User: The target is a DksA C4-type domain-containing protein from Comamonas aquatica: MSAPLHPLLEDVQLECRNGWYNIVRVLCEQLQDQADRFGAPEPKVLEVKEKYGTLHFYANQCSQTQYALIELAEELSAHTCEVCGKAATLRRFGWLQTLCEEHAEDAGTC

The starting binder is a nanobody, numbered sequentially along its chain: QVQLVESGGGLVQPGGSLRLSCAASGSFVIVLDAGWYRQAPGKQRELVAHITSLGETGYADSVKGRFTISRDNAKNTVYLQMNSLKPEDTAVYYCNEEVRIIGRGGGGVESSYDSWGQGTQVTVSS

Co-folded model of the target and the binder:
Amino acid sequence: MSAPLHPLLEDVQLECRNGWYNIVRVLCEQLQDQADRFGAPEPKVLEVKEKYGTLHFYANQCSQTQYALIELAEELSAHTCEVCGKAATLRRFGWLQTLCEEHAEDAGTC
Amino acid sequence: QVQLVESGGGLVQPGGSLRLSCAASGSFVIVLDAGWYRQAPGKQRELVAHITSLGETGYADSVKGRFTISRDNAKNTVYLQMNSLKPEDTAVYYCNEEVRIIGRGGGGVESSYDSWGQGTQVTVSS
């Protein structure tokens, strides 16, 4: 079993595709930095998943700055291919997915 | 914890209309993304429609053109307008809302989670 992307995710299953793993890792690093250097709480991460084509990162005990970082990460996922991490747009194939042009062509063959 | 109050279900004839509402109660509650799901007896729960915090919408193929999801952020309420109802639409309809609770005294986010309604029955029969 591989280690989690960040210690904040120790007890959390990532229910999203790999294309957003860098967003999630960097987000967790920044959340931890706020706790380490700026007196923010250490957030309790409850769930990390794709929903409606974007990243959803649920955590308790977030400062206003930590919440803003979460919102930024969620918004970035709307522009990041959930498969590969390249630039992407929200697309509709049954349900919403954020896919680059290459992966949108694969999804559209259904 | 946030309570979701669902309303608007009932019995209706084929071709009829119903409007479901899902209101989040409580102080300092922000509703972000939301959706309506349904579950018929013996079937798995399925997503019917969703609306993001920015107003983007999506629909299951079986309801496109007949159902419209909308929101009123001032009332923390999400609606599902269901037109041209068919017997196949009979199910218990559940709302799901992503909620964030703002800490009292102007602090950060106290909690963040998905909240589910208890369900409202929609029955379409002649």

How does it sit on the target?

Reply: It has no reliable placement, so no starting contacts can be assigned. All structures and binding effects here are computed estimates, untested by experiment.

User: What do p.Val109Pro and p.Ser112Tyr do in the binder's CDR3?

Reply: Neither original residue has a known partner. Predicted affinity falls, and the binder's placement stays uncertain, so contacts offer no explanation.

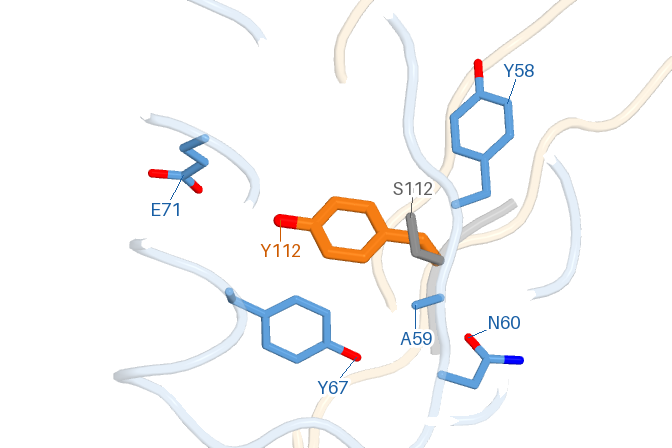
Close-up of p.Ser112Tyr with target Tyr58, Ala59 and Tyr67, showing the old side chain in gray, the new in orange and target residues in blue. These views use one predicted model apiece and draw its polar contacts as dashes; the text follows the consensus of the predictions, so the two can differ.

User: What about p.Thr57Leu in CDR2 with p.Asp114Asn in CDR3?

Reply: These also lack assigned contacts. The pair lowers predicted affinity and leaves the position unresolved.

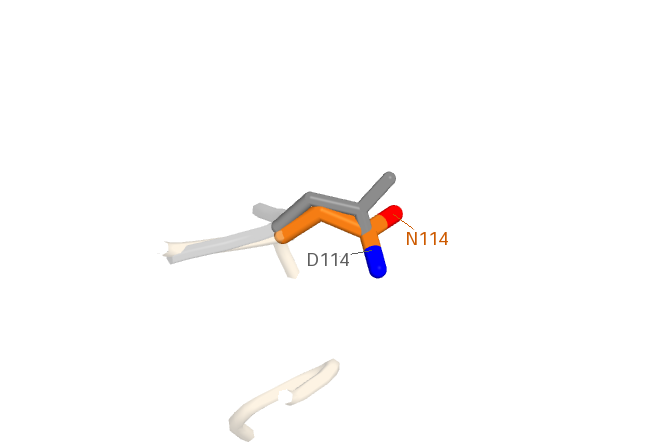
Close-up of p.Asp114Asn, the old binder overlaid on the new placement, with no target residue near enough to draw.

User: And p.Ser112Tyr alone?

Reply: Ser112 has no defined partner, and predicted affinity falls when it is replaced. The aromatic ring alone does not settle the binder.

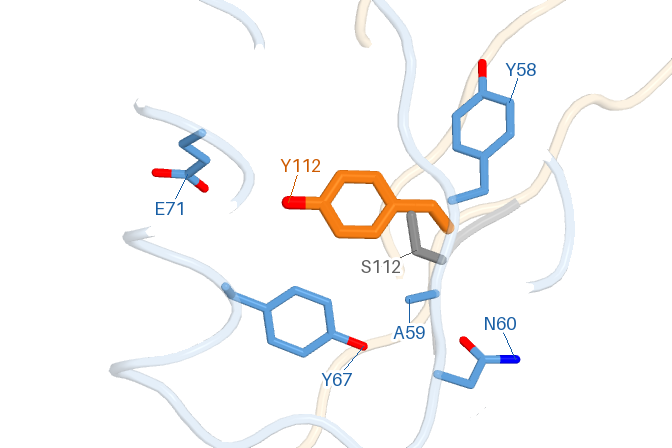
Close-up of p.Ser112Tyr with target Tyr58, Ala59 and Tyr67.

User: How do p.Gly106His and p.Ser112Pro fare in CDR3?

Reply: Neither site has established contacts. Predicted affinity drops. Both mutations restrict the backbone, but without a dependable placement the cause is unclear.

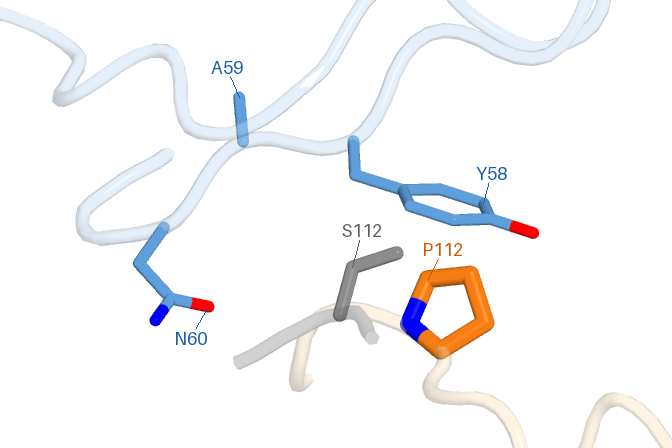
Close-up of p.Ser112Pro with target Tyr58, Ala59 and Asn60.

User: Suppose CDR3 takes p.Arg100Glu and p.Tyr113Ile?

Reply: What the originals touch is unknown. Predicted affinity falls, and no trustworthy interface appears.

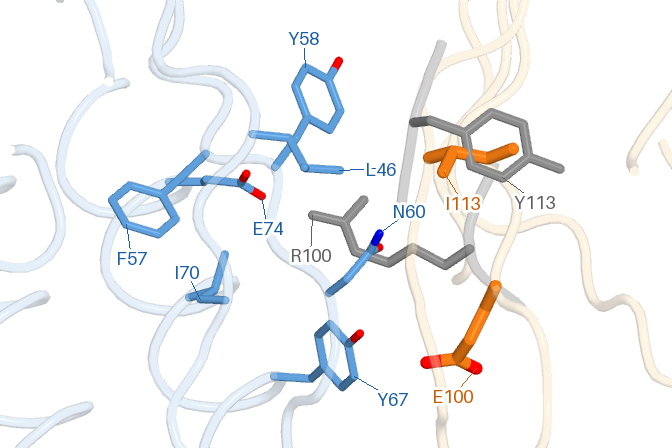
Close-up of p.Arg100Glu and p.Tyr113Ile with target Leu46, Tyr58 and Tyr67.

User: What does p.Arg100Ile do?

Reply: It replaces the same unplaced arginine. Predicted affinity declines with the placement still uncertain, so the starting sequence remains the best design so far.

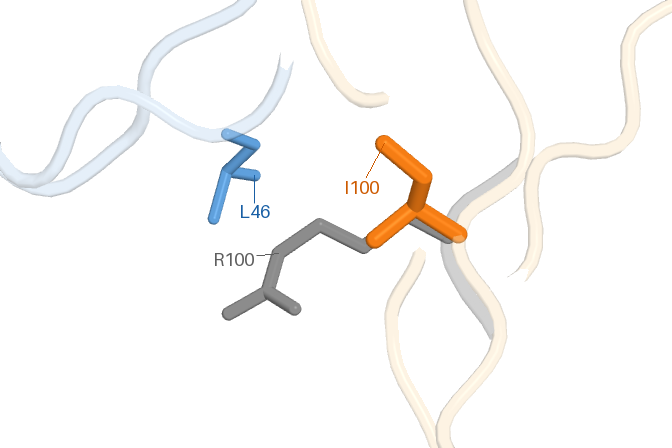
Close-up of p.Arg100Ile with target Leu46, the old binder overlaid on the new placement.

User: What about p.Ser112Tyr with p.Asp114Glu?

Reply: Neither Ser112 nor Asp114 has assigned contacts. Predicted affinity rises sharply, and both mutations carry forward.

Binder Tyr112 now lies against the target's strand residues Phe57 and Tyr58 and helix residues Tyr67, Ile70 and Glu74. It hydrogen bonds to Glu74 and pairs backbone to backbone with Ala59. Binder Glu114 rests on target Tyr58 and forms salt bridges with Lys49 and Lys51, despite the like charge of nearby Glu47. Since the tyrosine alone does not help, the glutamate's longer reach may secure an arrangement in which the ring fits between strand and helix.

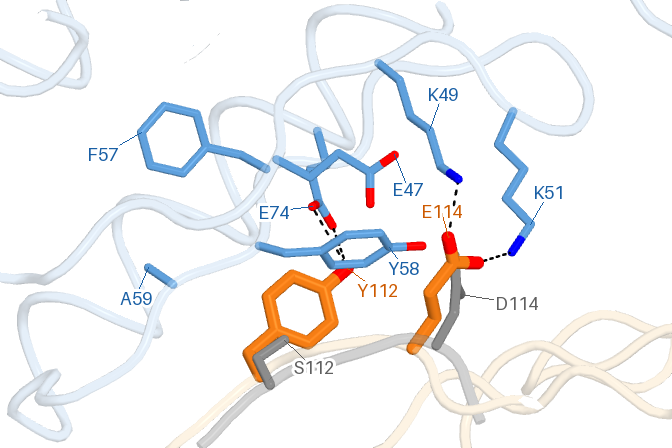
Close-up of p.Ser112Tyr and p.Asp114Glu with target Lys49, Lys51, Phe57, Tyr58 and Glu74.

User: How does p.Glu110Ile in CDR3 compare with that design?

Reply: Binder Glu110 forms backbone hydrogen bonds with target Gln61 and Cys62 and leans on Gln64. Predicted affinity rises, making this the best design so far. Isoleucine keeps those contacts and adds side-chain packing with Cys62 and Tyr67. A branched, nonpolar group probably suits this patch better than a charge that prefers water.

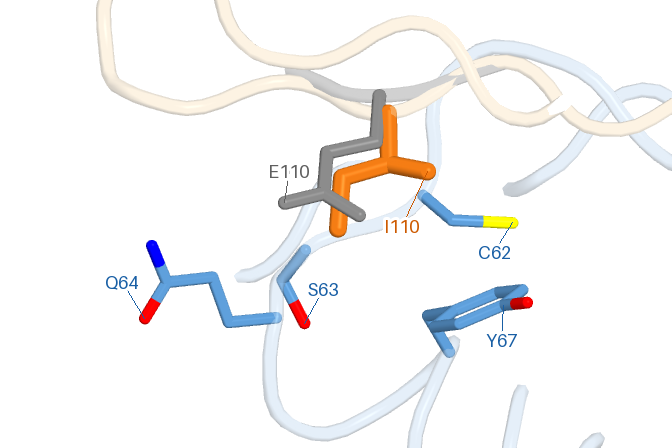
Close-up of p.Glu110Ile with target Cys62, Gln64 and Tyr67.

User: And p.Ile102Arg, also in CDR3?

Reply: Ile102 has no lasting contact with the target. Predicted affinity falls steeply, and the placement becomes uncertain. No direct contact explains this, and the mutation is set aside.

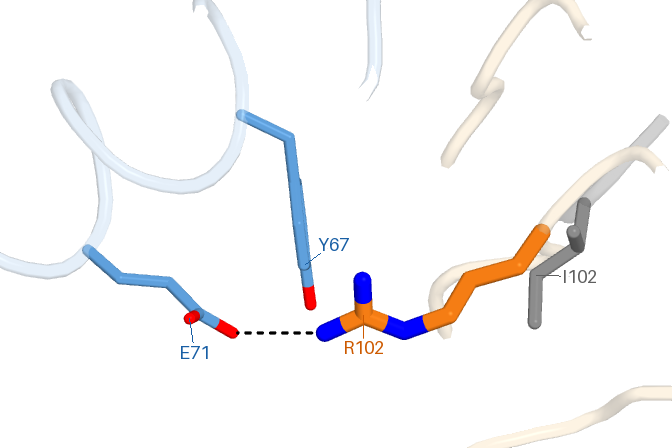
Close-up of p.Ile102Arg with target Tyr67 and Glu71.

User: What happens with p.Tyr59Thr in CDR2 and p.Val109Asp?

Reply: Binder Tyr59 grazes target Trp95, while Val109 rests against target Gln61. The pair brings a large fall in predicted affinity and loses the defined placement. Removing the ring or charging a packing position could be responsible.

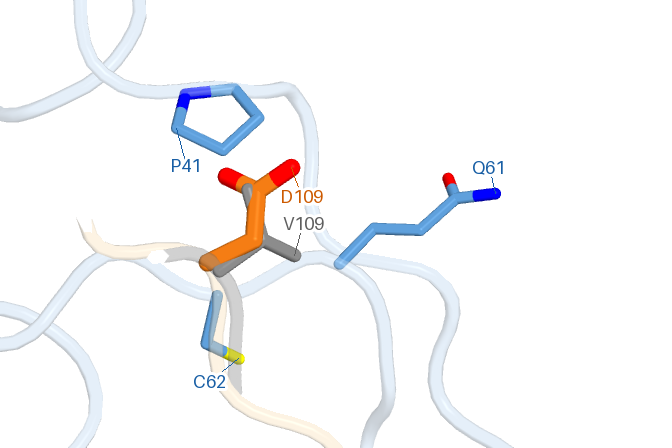
Close-up of p.Val109Asp with target Pro41, Gln61 and Cys62.

User: How about p.Ser111Ile and p.Tyr113Asp?

Reply: In CDR3, Ser111 sits against target Asn60 and hydrogen bonds to it, while Tyr113 brushes target Leu46, Tyr58 and Asn60. Predicted affinity falls sharply, leaving no reliable interface. Isoleucine lacks serine's hydroxyl and aspartate swaps a ring for a charge, so either may disturb the fit along the strand.

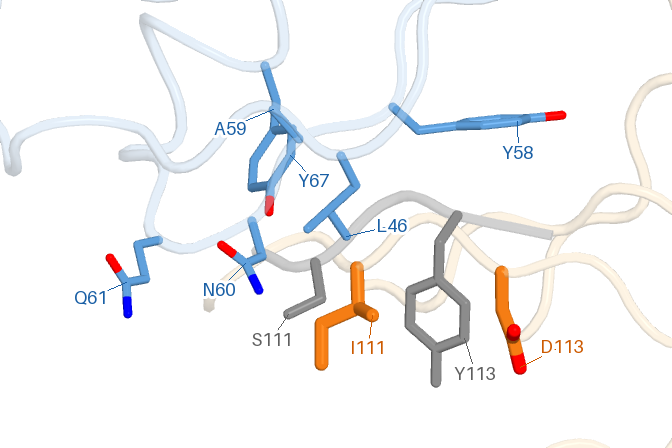
Close-up of p.Ser111Ile and p.Tyr113Asp with target Leu46, Tyr58 and Asn60.

User: What of p.Gly58Phe in CDR2 with p.Ile110Met?

Reply: Binder Gly58 just reaches target Trp95. Ile110 has its backbone bonds and its packing with target Cys62, Gln64 and Tyr67. Predicted affinity drops a long way, and the binder no longer settles. Phenylalanine may crowd the glycine's spot, or flexible methionine may fit less snugly.

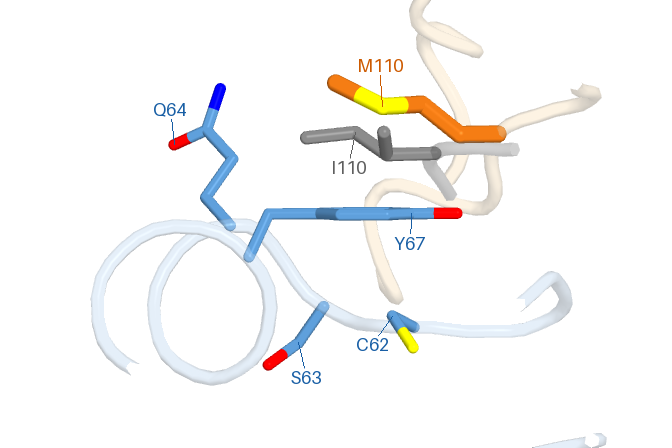
Close-up of p.Ile110Met with target Cys62, Gln64 and Tyr67.

User: And p.Glu98Trp with p.Val109Glu, both in CDR3?

Reply: Binder Glu98 hydrogen bonds to target His56 and Tyr58 and lies against the latter, while Val109 touches target Gln61. There is a steep fall in predicted affinity, with no dependable placement. Tryptophan probably disrupts the polar network, although the new charge at 109 may also contribute.

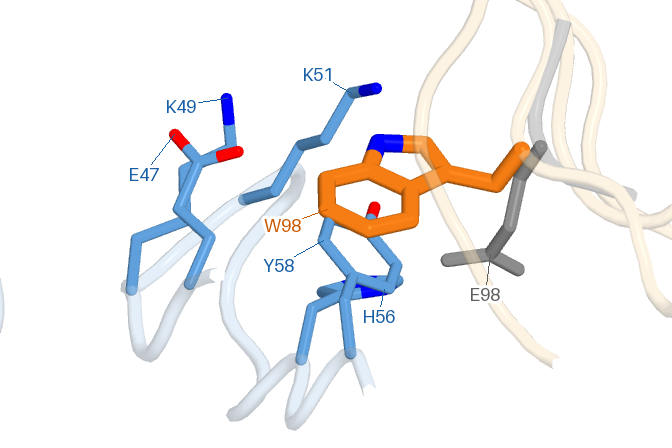
Close-up of p.Glu98Trp with target Lys51, His56 and Tyr58, the variant overlaid on the earlier design's placement.

User: What do p.Thr57Ser and p.Gly58Tyr do in CDR2?

Reply: Binder Thr57 skims target Arg92, and Gly58 skims target Trp95. Predicted affinity falls heavily and the interface becomes uncertain. Both trials with a ring at binder position 58 fare badly, suggesting limited room, though neither isolates it. None of the mutations since p.Glu110Ile is retained.

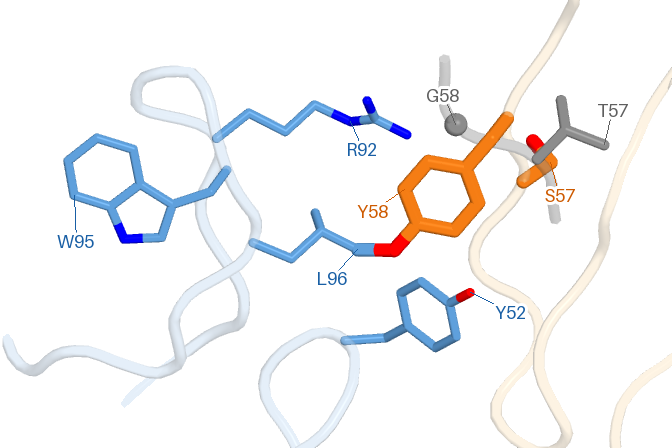
Close-up of p.Thr57Ser and p.Gly58Tyr with target Arg92, Trp95 and Leu96.

User: What about p.Glu98Asp with p.Ile102Arg?

Reply: Binder Glu98 bonds to target His56 and Tyr58, while Ile102 has no steady partner. Predicted affinity rises, and both mutations join the best design so far.

Asp98 preserves the glutamate's contacts and gains a salt bridge with target Lys51, probably because the shorter side chain positions its charge better. Arg102 still has no lasting contact. Because it is harmful alone, the aspartate likely drives the gain, though the contacts do not explain why arginine is now tolerated.

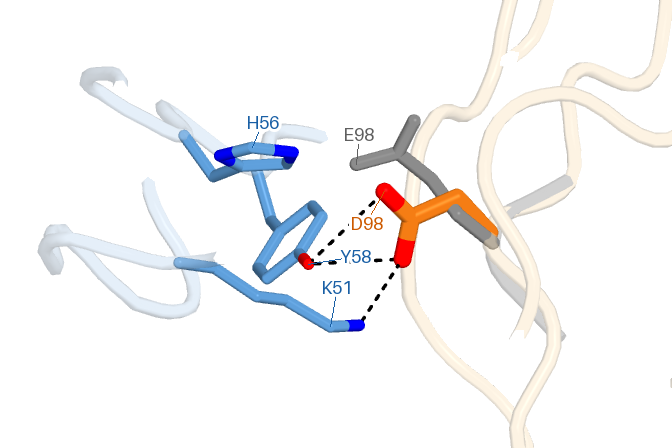
Close-up of p.Glu98Asp with target Lys51, His56 and Tyr58.

User: How do p.Ala34Ile in CDR1 and p.Tyr112Leu fare?

Reply: Binder Ala34 lightly touches target Tyr52, while Tyr112 spans strand and helix and bonds to target Ala59 and Glu74. Predicted affinity falls sharply, and the placement dissolves. Leucine has neither the broad ring nor the hydroxyl for Glu74, a plausible cause, but added bulk at 34 could matter too.

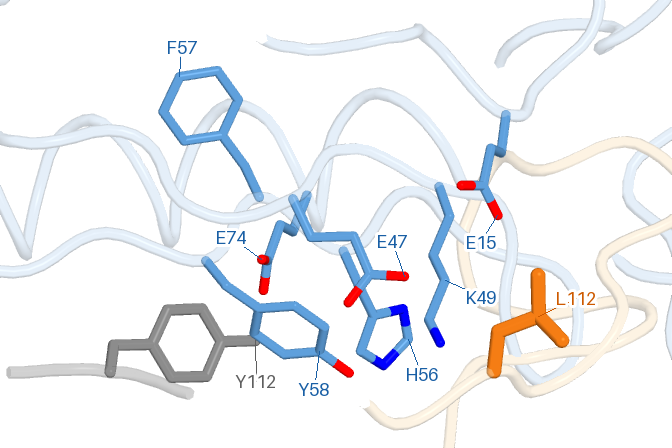
Close-up of p.Tyr112Leu with target Phe57, Tyr58 and Glu74, the variant overlaid on the earlier design's placement.

User: And p.Leu32Lys in CDR1?

Reply: Binder Leu32 only grazes target Tyr67. Predicted affinity is essentially unchanged, so leucine stays. The lysine hydrogen bonds to Tyr67 and forms a salt bridge with target Glu71, but the cost of shedding water may offset those gains.

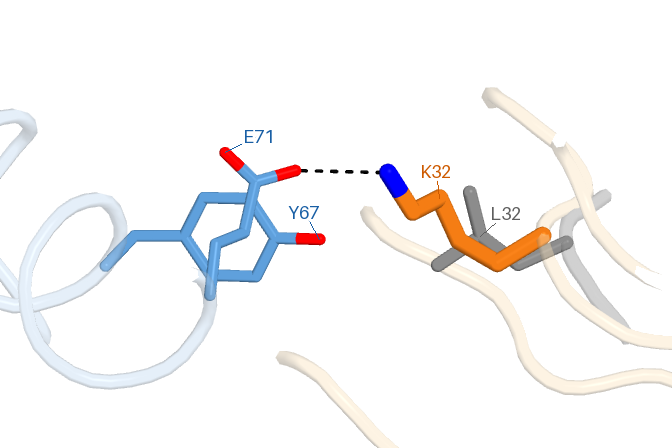
Close-up of p.Leu32Lys with target Tyr67 and Glu71.

User: Which design is best overall?

Reply: It carries p.Glu98Asp, p.Ile102Arg, p.Glu110Ile, p.Ser112Tyr and p.Asp114Glu, with a confidently modelled interface and predicted affinity far above the start.

Its sequence is: QVQLVESGGGLVQPGGSLRLSCAASGSFVIVLDAGWYRQAPGKQRELVAHITSLGETGYADSVKGRFTISRDNAKNTVYLQMNSLKPEDTAVYYCNEDVRIRGRGGGGVISYYESWGQGTQVTVSS

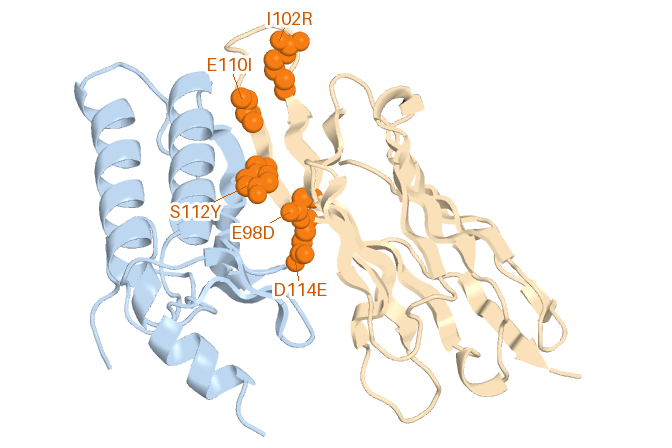
The whole final complex, target pale blue and binder pale orange, with side chains that differ from the start as orange spheres.

User: What does this target want from a binder?

Reply: The predictions favor a CDR3 that pairs its backbone with target Ala59, Gln61 and Cys62. Along it, they favor a branched hydrophobe at 110 against target Tyr67, and a tyrosine at 112 that fills the space between strand and helix and reaches target Glu74. They also favor acids of the appropriate length: glutamate at 114 for target Lys49 and Lys51, and aspartate at 98 for target Lys51, His56 and Tyr58.

Elsewhere in the model, binder Val109 and Ser111 meet target Gln61 and Asn60. Binder Asp33, Tyr37, Leu47 and His50 surround target Tyr52, while Leu47, His50 and Ala60 cover target Trp95.

The predictions argue against rings at binder positions 58 and 98, acids at 109, and replacing Ser111, Tyr112 or Tyr113, though each warning comes from paired mutations. They also disfavor Arg102 without Asp98, and show that an extra salt bridge need not raise predicted affinity.